Mutating a nanobody against a bacterial DUF6434 protein

Our target is a bacterial DUF6434 domain-containing protein, possibly just one domain of it: MEKFDWHKNPIDDYTIITDSYKTTQNVRRYFKSKFGESFKFDRTFMDWMKNATGLTMADAAQEWIRRQASK

Our binder is a nanobody, which starts as: QVQLVESGGGLVQAGGSLRLSCAASGRTSNIYAMGWFRQAQGKEREFVATIRWSDGRTYYTNSVKGRFTISRDDATNTVYLQMNSLKPEDTAIYYCAAYERLSGGSTYYGGRIGYWGQGTQVTVSS

Backbone model:
């Protein structure tokens, strides 16, 4: 069973979040490409990502938007 | 618009097996993966397994690896979950999910889980 390499493999809207997920620079680049260079993880969103196995990166982007709207 | 019809849930003794099925119908051309999530009483829905349609690549949550196998039938847009060596902690409502490719409108949403089934109960007694 091969694991997705969260440091090297391409991340796009279709990428499925797996149990091997890590908040890497590659992941940060994905979110910055969506939301601009000002994007920063906070602890609660970082924790949410670790529990988001099975969702897509697009689902994660939508969750971030939802969290910003509730501030 | 896609409809998901689940079947195969039930009551089984620990150590037993069940096979879940989920058939997708409707406008399925945008579905690029299908999978299973589960929700136990008082807990959040959690990922179980998914299979990507283009290449058949599978992904599993760690707690089911080696016990559960996800498979597909391309001709009928049906996904199966073979659950072996069942444990009481596998007791949950199992939901089928379909991953939808989006086009037009939104520039940063190319894929998402777009459809969910109604759920099928799996109960594993000791």
């Amino acid at each position: 069973m091969e694991k997705f390499d969260w440091h090297k493999n391409p991340i796009d809207d279709y990428t499925i979040i797996t149990d091997s997920y890590k908040t890497t620079q590659n992941v940060r680049r994905y979110f910055k490409s969506k939301f601009g260079e000002s994007f920063k993880f906070d602890r609660t969103f970082m924790d949410w990502m670790k529990n988001a196995t099975g969702l897509t990166m697009a689902d994660a982007a939508q969750e971030w938007i939802r969290r910003q709207a509730s501030k | 618009q896609v409809q998901l019809v689940e079947s195969g849930g039930g009551l089984v003794q620990a150590g037993g097996s069940l096979r879940l099925s989920c058939a997708a119908s409707g406008r399925t051309s945008n579905i690029y993966a299908m999978g299973w999530f589960r929700q136990a009483q008082g807990k959040e829905r959690e990922f179980v397994a998914t299979i990507r349609w283009s290449d058949g690549r599978t992904y599993y949550t760690n707690s089911v690896k080696g016990r559960f196998t996800i498979s597909r039938d391309d001709a009928t847009n049906t996904v199966y979950l073979q659950m072996n060596s069942l444990k009481p902690e596998d007791t949950a409502i199992y939901y089928c999910a379909a991953y939808e490719r989006l086009s037009g409108g939104s520039t940063y949403y190319g894929g998402r889980i777009g459809y969910w089934g109604q759920g099928t109960q799996v109960t594993v007694s000791s």

Numbering runs sequentially along each chain, without an antibody scheme. Every structure and binding outcome here comes from a prediction model, not from measurement.

The site is mostly loops. The nanobody's three binding loops, CDR1 to CDR3, gather around target Tyr14 and Ile16. Its framework lies against target Thr53 to Leu55 and hydrogen-bonds to target Asp19, while CDR3 reaches helices carrying target Lys34 and Gln62. Mutations are always in the binder, and we compare each variant with the reference, the best design so far.

1. We begin in CDR3 with Tyr99 to His. The tyrosine rests against target Ile16 and Thr56 and hydrogen-bonds to the backbone of target Gly54. The variant ranks lower, and the model cannot place it confidently. Histidine is shorter and more polar, so it probably struggles both to cover the isoleucine and to reach that backbone.

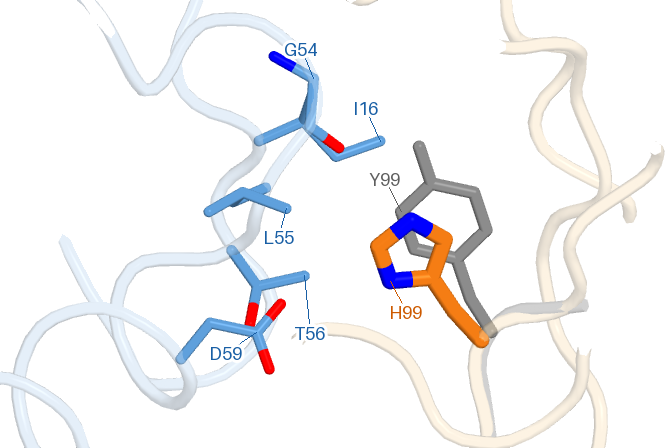
Tyr99 to His, overlaid on the reference pose near target Ile16, Gly54 and Thr56, with the old side chain gray, the new one orange and target residues blue. These views use one predicted model apiece and draw its polar contacts as dashes; the description keeps to bonds found in a majority of the models.

2. Next come Arg101 to Pro, Ser103 to Arg and Gly110 to Ala, all in CDR3. Arg101 leans on target Tyr14, Ser103 has no lasting contact, and the Gly110 backbone hydrogen-bonds to target Asp13 and Tyr14. The predicted effect is negative, with no reliable pose. Adding proline and removing glycine both restrict a loop's shape, but we cannot separate the three mutations.

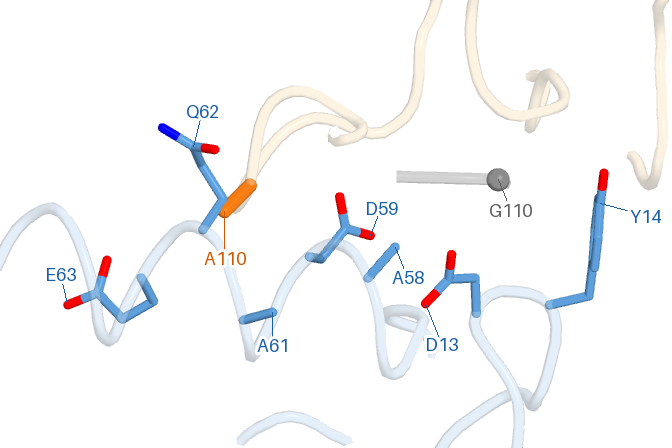
Gly110 to Ala, overlaid on the reference pose near target Asp13 and Tyr14.

3. In CDR1, we take Tyr32, whose ring lies against target Tyr14, to Thr. This is predicted to impair binding, and the placement becomes uncertain. A small, branched side chain likely cannot replace the broad contact between two rings.

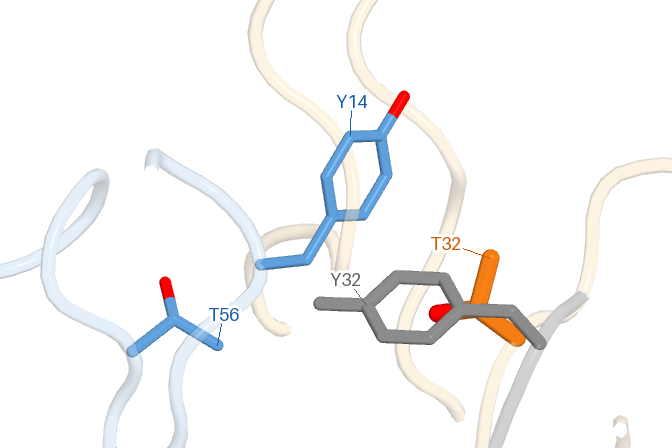
Tyr32 to Thr, overlaid on the reference pose beside target Tyr14 and Thr56.

4. The same ring against target Tyr14 is replaced again, with Tyr32 to Lys. The variant ranks lower and has no dependable pose. Lysine is long but flexible and charged, so together with threonine it suggests that this spot prefers a flat, nonpolar face.

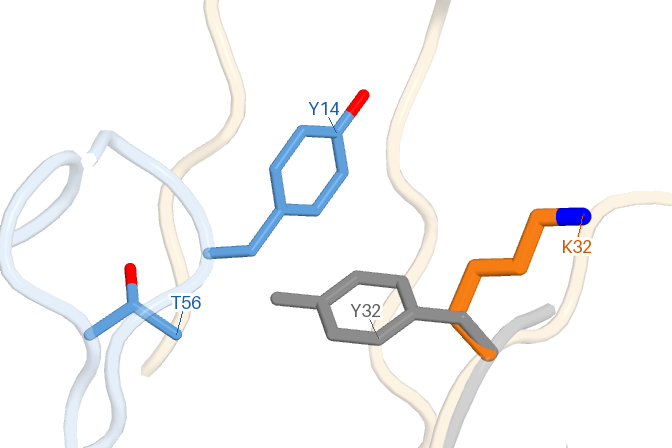
Tyr32 to Lys, overlaid on the reference pose beside target Tyr14 and Thr56.

5. Now we combine Tyr32 to Phe with Gly110 to Gln and Gly111 to Thr in CDR3. Tyr32 meets target Tyr14, Gly110 bonds through its backbone to target Asp13 and Tyr14, and Gly111 only grazes the target. The variant ranks far higher and becomes the reference. Phe32 touches target Tyr14 and Thr56, and Gln110 trades the backbone bonds for contact with target Gln62. Thr111 sits against target Tyr14 and Ala58 and hydrogen-bonds to target Thr56 and Asp59. Elsewhere, binder Arg52 gains a salt bridge to target Asp12, binder Phe47 and Arg57 reach target Ile16 and Phe4 respectively, and packing on target Leu55 is lost. Threonine plausibly fills a polar gap that glycine leaves open, though the credit belongs to the three together.

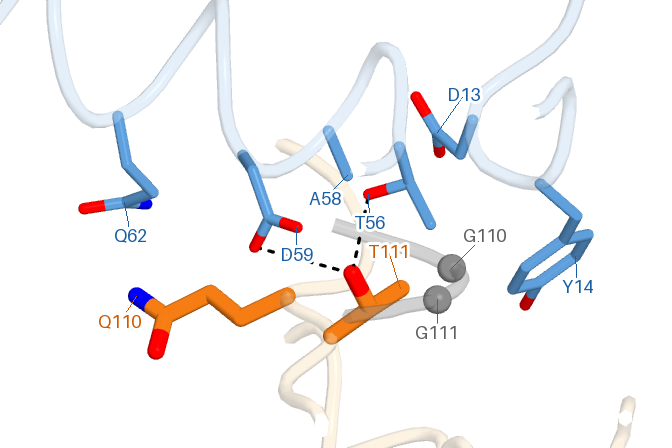
Gly111 to Thr and Gly110 to Gln, with target Tyr14, Thr56, Asp59 and Gln62.

6. We return to the residue spanning target Ile16, Thr56 and the Gly54 backbone, with Tyr99 to Leu. The predicted effect is strongly negative, and no trustworthy pose emerges. Leucine is nonpolar but lacks tyrosine's reach and hydroxyl, so greasiness alone seems insufficient.

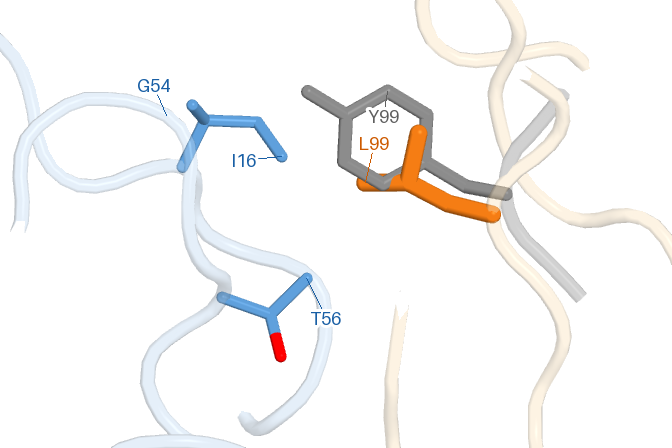
Tyr99 to Leu, with target Ile16, Gly54 and Thr56.

7. This variant carries Thr50 to Phe in CDR2, plus Tyr108 to Thr and Tyr109 to Phe in CDR3. The original residues touch target Ile16, Lys34 and Tyr14, respectively. It ranks much lower and cannot be positioned with confidence. A ring at position 50 may crowd the isoleucine, or shrinking position 108 may give up the helix contact, but neither is tested alone.

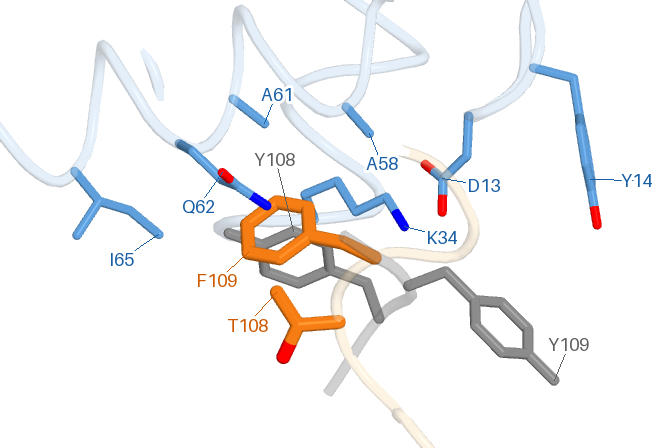
Tyr109 to Phe and Tyr108 to Thr, with target Tyr14, Lys34 and Gln62.

8. Here we have Phe32 to Trp, Gly56 to Gln in CDR2, and Tyr108 to Asn. Phe32 contacts target Tyr14 and Thr56, Gly56 brushes target Met1, and Tyr108 rests on target Lys34. The combination is predicted to impair binding. Trp32 extends to target Ile16, Asn108 hydrogen-bonds with target Lys34, and Gln56 finds no steady partner. Meanwhile binder Phe47 and Thr50 lose target Ile16, and the Arg52 salt bridge disappears. The larger ring may displace its neighbors, although the other mutations could contribute.

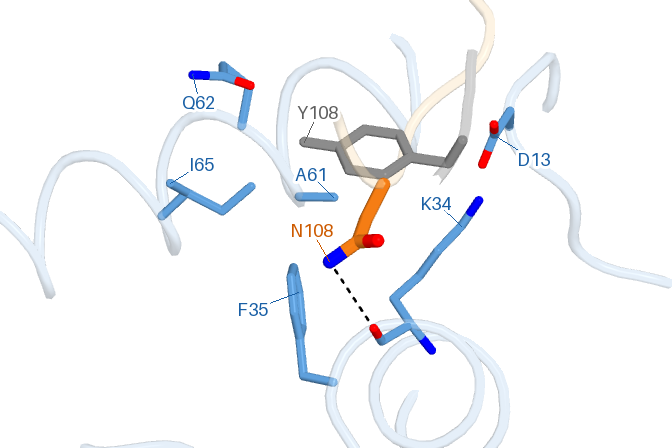
Tyr108 to Asn, with target Lys34, Phe35 and Ile65.

9. Consider Thr111 to Tyr. The threonine nestles against target Tyr14 and Ala58, hydrogen-bonding to target Thr56 and Asp59. This variant ranks far lower, with no convincing placement. Both residues carry a hydroxyl, but tyrosine holds it much farther out, on a ring that probably does not fit this space.

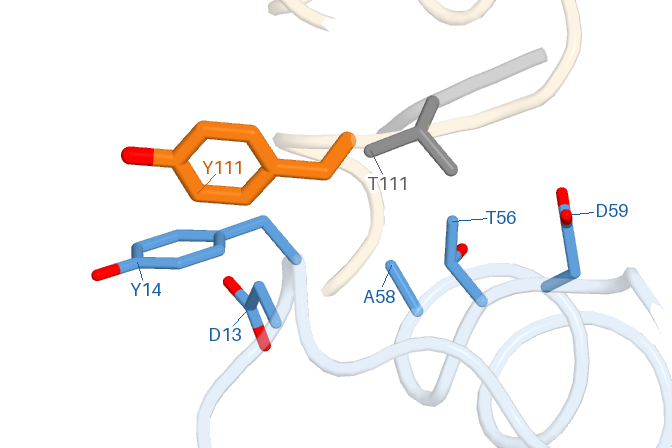
Thr111 to Tyr, with target Tyr14, Thr56, Ala58 and Asp59.

10. We next make Arg57 to Val in CDR2, with Arg101 to His and Ile113 to Lys in CDR3. The arginines lie against target Phe4 and Tyr14, respectively, while Ile113 skims target Gly54 and Leu55. The predicted effect is large and negative, and the pose is unresolved. Losing two long side chains that can lie along aromatic rings may matter, as may the new lysine's charge.

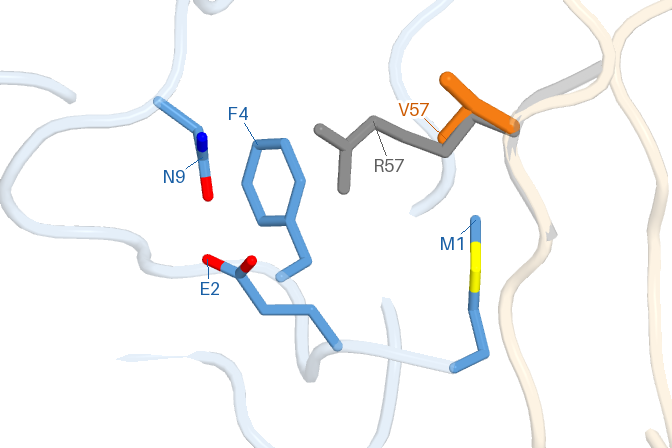
Arg57 to Val, overlaid on the reference pose near target Met1, Glu2 and Phe4.

11. Then comes Tyr109 to Arg, at a residue that touches target Tyr14. The mutation is predicted to improve binding, and we carry it into the reference. Arg109 keeps that contact, adds a hydrogen bond to target Tyr14 and also packs against target Asp13. A flat, positive group likely suits a ring with an acidic neighbor, though no salt bridge is seen.

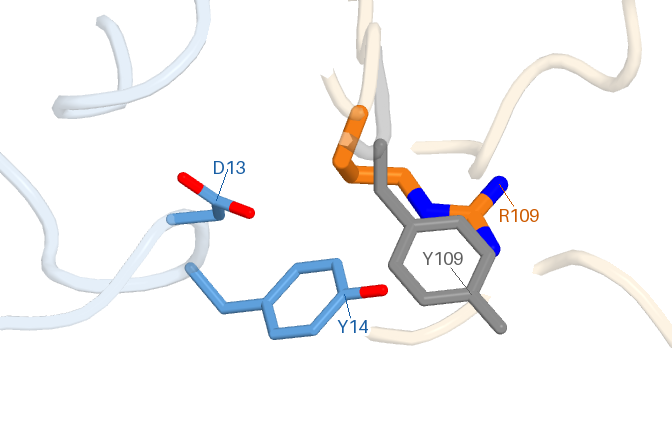
Tyr109 to Arg, with target Asp13 and Tyr14.

12. In CDR2, Arg52 forms a salt bridge with target Asp12 and leans on target Tyr14, and we change it to Leu. The variant ranks much higher and is our new reference. Leu52 retains the Tyr14 contact, while binder Arg57 leaves target Phe4 and takes over the salt bridge. The likely gain is a better division of labor, with a compact nonpolar residue against the ring and a neighbor supplying the charge.

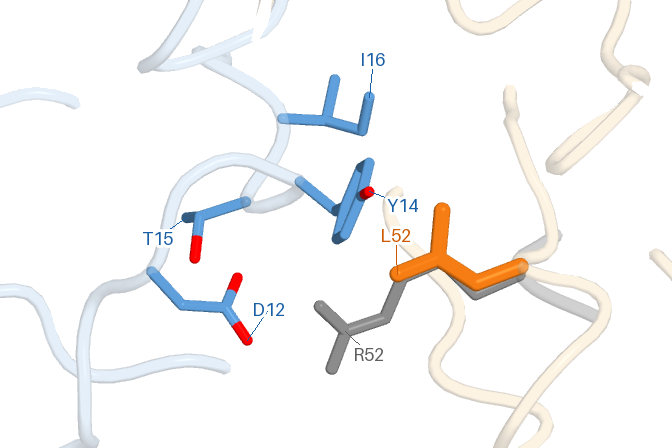
Arg52 to Leu, with target Asp12, Tyr14 and Ile16.

13. Also in CDR2, we try Tyr59 to Asn. The tyrosine spreads across target Phe4, Thr15, Ile16 and Thr18. This is predicted to impair binding severely, leaving no reliable pose. A small polar amide presumably cannot cover such a broad, partly nonpolar patch.

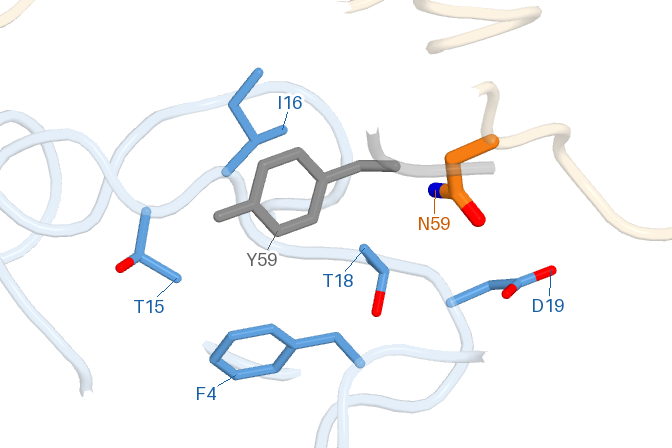
Tyr59 to Asn, with target Phe4, Thr15, Ile16 and Thr18.

14. With Tyr99 to Thr, we revisit the ring that contacts target Ile16, Gly54 and Thr56 and bonds to the Gly54 backbone. The variant ranks far lower, and its placement is uncertain. Threonine keeps a hydroxyl but on a much shorter side chain, so the position seems to need reach as well.

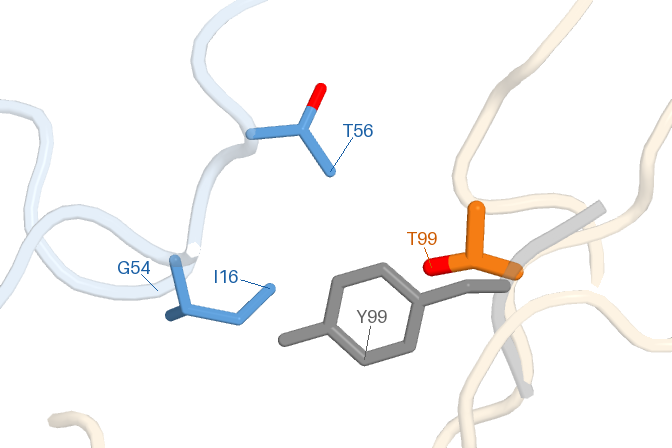
Tyr99 to Thr, overlaid on the reference pose near target Ile16, Gly54 and Thr56.

15. Now take Phe32 to Ile, Leu52 to Asn and Tyr59 to Asp together. Phe32 and Leu52 both touch target Tyr14, Phe32 also meets target Thr56, and Tyr59 covers target Phe4, Thr15, Ile16 and Thr18. The predicted effect is strongly negative, without a dependable pose. Two rings go and two packing positions turn polar, so the cost may well be shared.

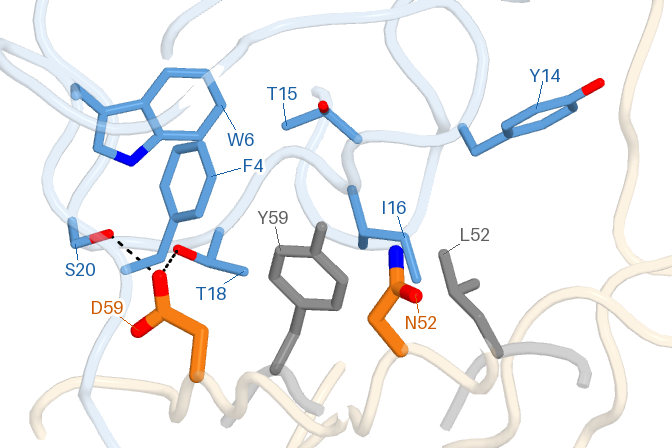
Tyr59 to Asp and Leu52 to Asn, with target Phe4, Tyr14, Ile16 and Thr18.

16. Leu52 to Tyr changes only the leucine resting on target Tyr14. It ranks much lower. Tyr52 hydrogen-bonds to the backbone of target Tyr14 and Ile16 and presses on Ile16, and CDR3 picks up contacts too. But binder Phe32 loses target Thr56, Phe47 loses target Ile16, and Arg57 loses its salt bridge. The bulky ring appears to make its own contacts at its neighbors' expense.

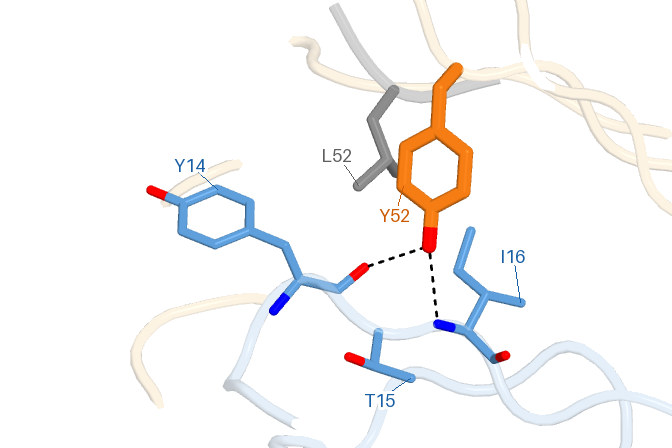
Leu52 to Tyr, with target Tyr14, Thr15 and Ile16.

17. We combine Phe32 to Ser, Thr58 to Asn in CDR2, and Tyr99 to Phe. Phe32 lies on target Tyr14 and Thr56, Thr58 hardly meets target Met1, and Tyr99 contacts target Ile16, Gly54 and Thr56. Together they are predicted to impair binding greatly, and the model settles on no pose. Phenylalanine lacks the hydroxyl for the bond to target Gly54, but losing the ring at position 32 could equally explain the result.

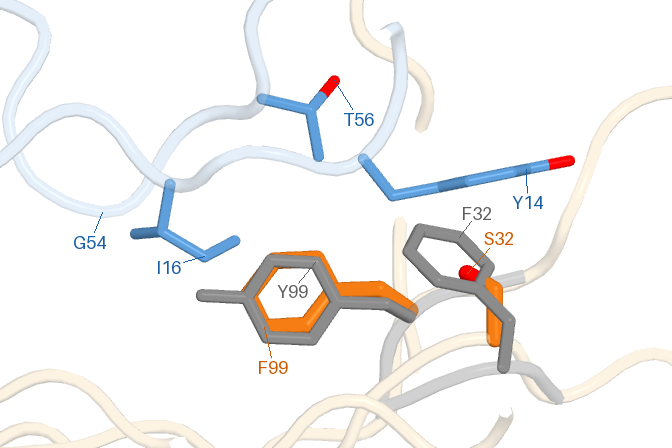
Tyr99 to Phe and Phe32 to Ser, overlaid on the reference pose near target Tyr14, Ile16, Gly54 and Thr56.

18. Tyr59 to Pro again replaces the side chain covering target Phe4, Thr15, Ile16 and Thr18. The predicted effect is negative. Pro59 holds only Ile16, while binder Arg57 gains a hydrogen bond to target Thr15. Reduced coverage is the likely cost, and proline's nonpolar ring may explain why it loses less than asparagine.

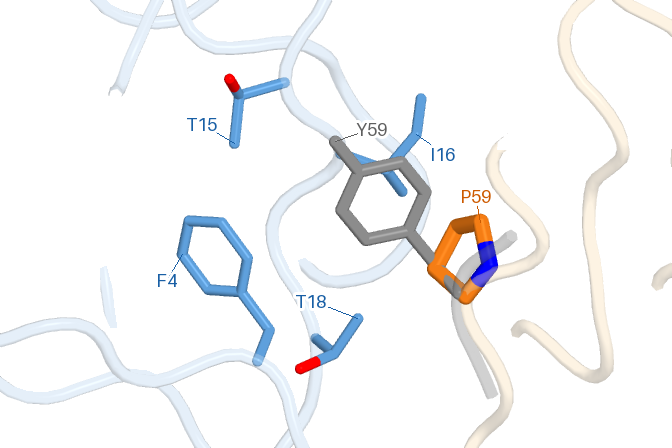
Tyr59 to Pro, with target Phe4, Thr15, Ile16 and Thr18.

19. Over that same patch of target Phe4, Thr15, Ile16 and Thr18, we make Tyr59 to His. The variant ranks far lower. His59 touches only Thr18, and binder Gln110 loses a hydrogen bond to target Gln62. A smaller, polar aromatic ring apparently cannot stand in for tyrosine, perhaps because it gives up the nonpolar partners.

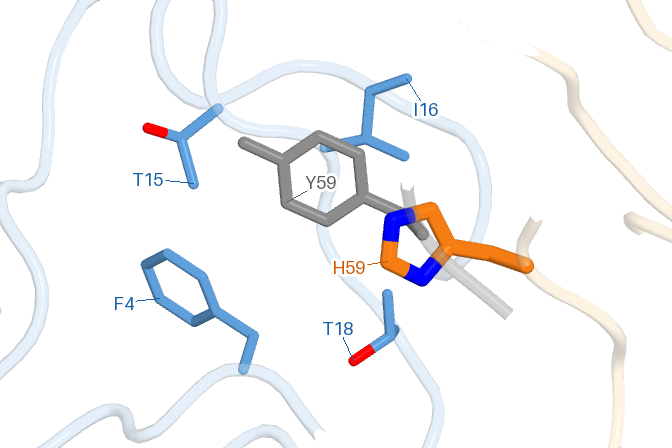
Tyr59 to His, with target Phe4, Thr15, Ile16 and Thr18.

The best design overall is variant 12, which carries Tyr32 to Phe, Arg52 to Leu, Tyr109 to Arg, Gly110 to Gln and Gly111 to Thr. It ranks far higher than the start, and its predicted interface is confident. Its sequence is: QVQLVESGGGLVQAGGSLRLSCAASGRTSNIFAMGWFRQAQGKEREFVATILWSDGRTYYTNSVKGRFTISRDDATNTVYLQMNSLKPEDTAIYYCAAYERLSGGSTYRQTRIGYWGQGTQVTVSS

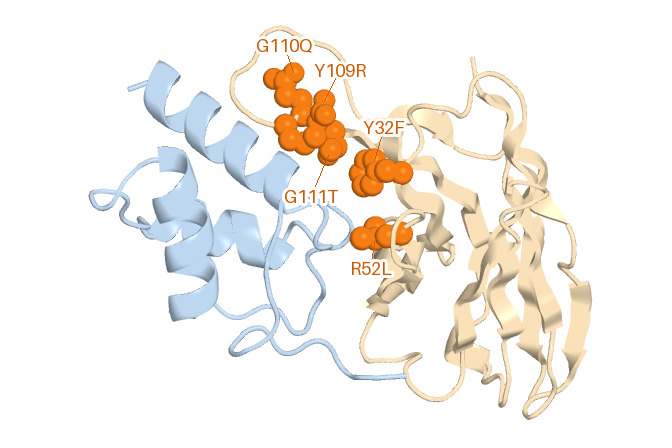
The final complex, with the target pale blue, the binder pale orange and the side chains that differ from the start as orange spheres.

So what does this target want? The predictions favor surrounding target Tyr14 with an aromatic ring at binder position 32, a compact nonpolar residue at 52, and arginine at 109, with binder Arg101 alongside. They favor a small hydrogen-bonding residue, threonine, at 111 to meet target Thr56 and Asp59. Binder Gln110 bonds to target Gln62, though its contribution is never isolated.

Around target Ile16, they favor tyrosine at both binder positions 59 and 99, one covering the patch from target Phe4 to Thr18 and the other reaching the target Gly54 backbone. Binder Phe47 and Thr50 complete that packing. At the edges, binder Arg57 pairs with target Asp12, binder Thr61 and Asn62 bond to target Asp19, and binder Tyr108 rests on target Lys34, Phe35 and Ile65.

The predictions argue against smaller replacements for either central tyrosine, threonine or lysine at 32, and bulky rings at 52 or 111. Above all, they favor side chains that fit while preserving their neighbors' contacts, because a new hydrogen bond can still come with a lower-ranking design.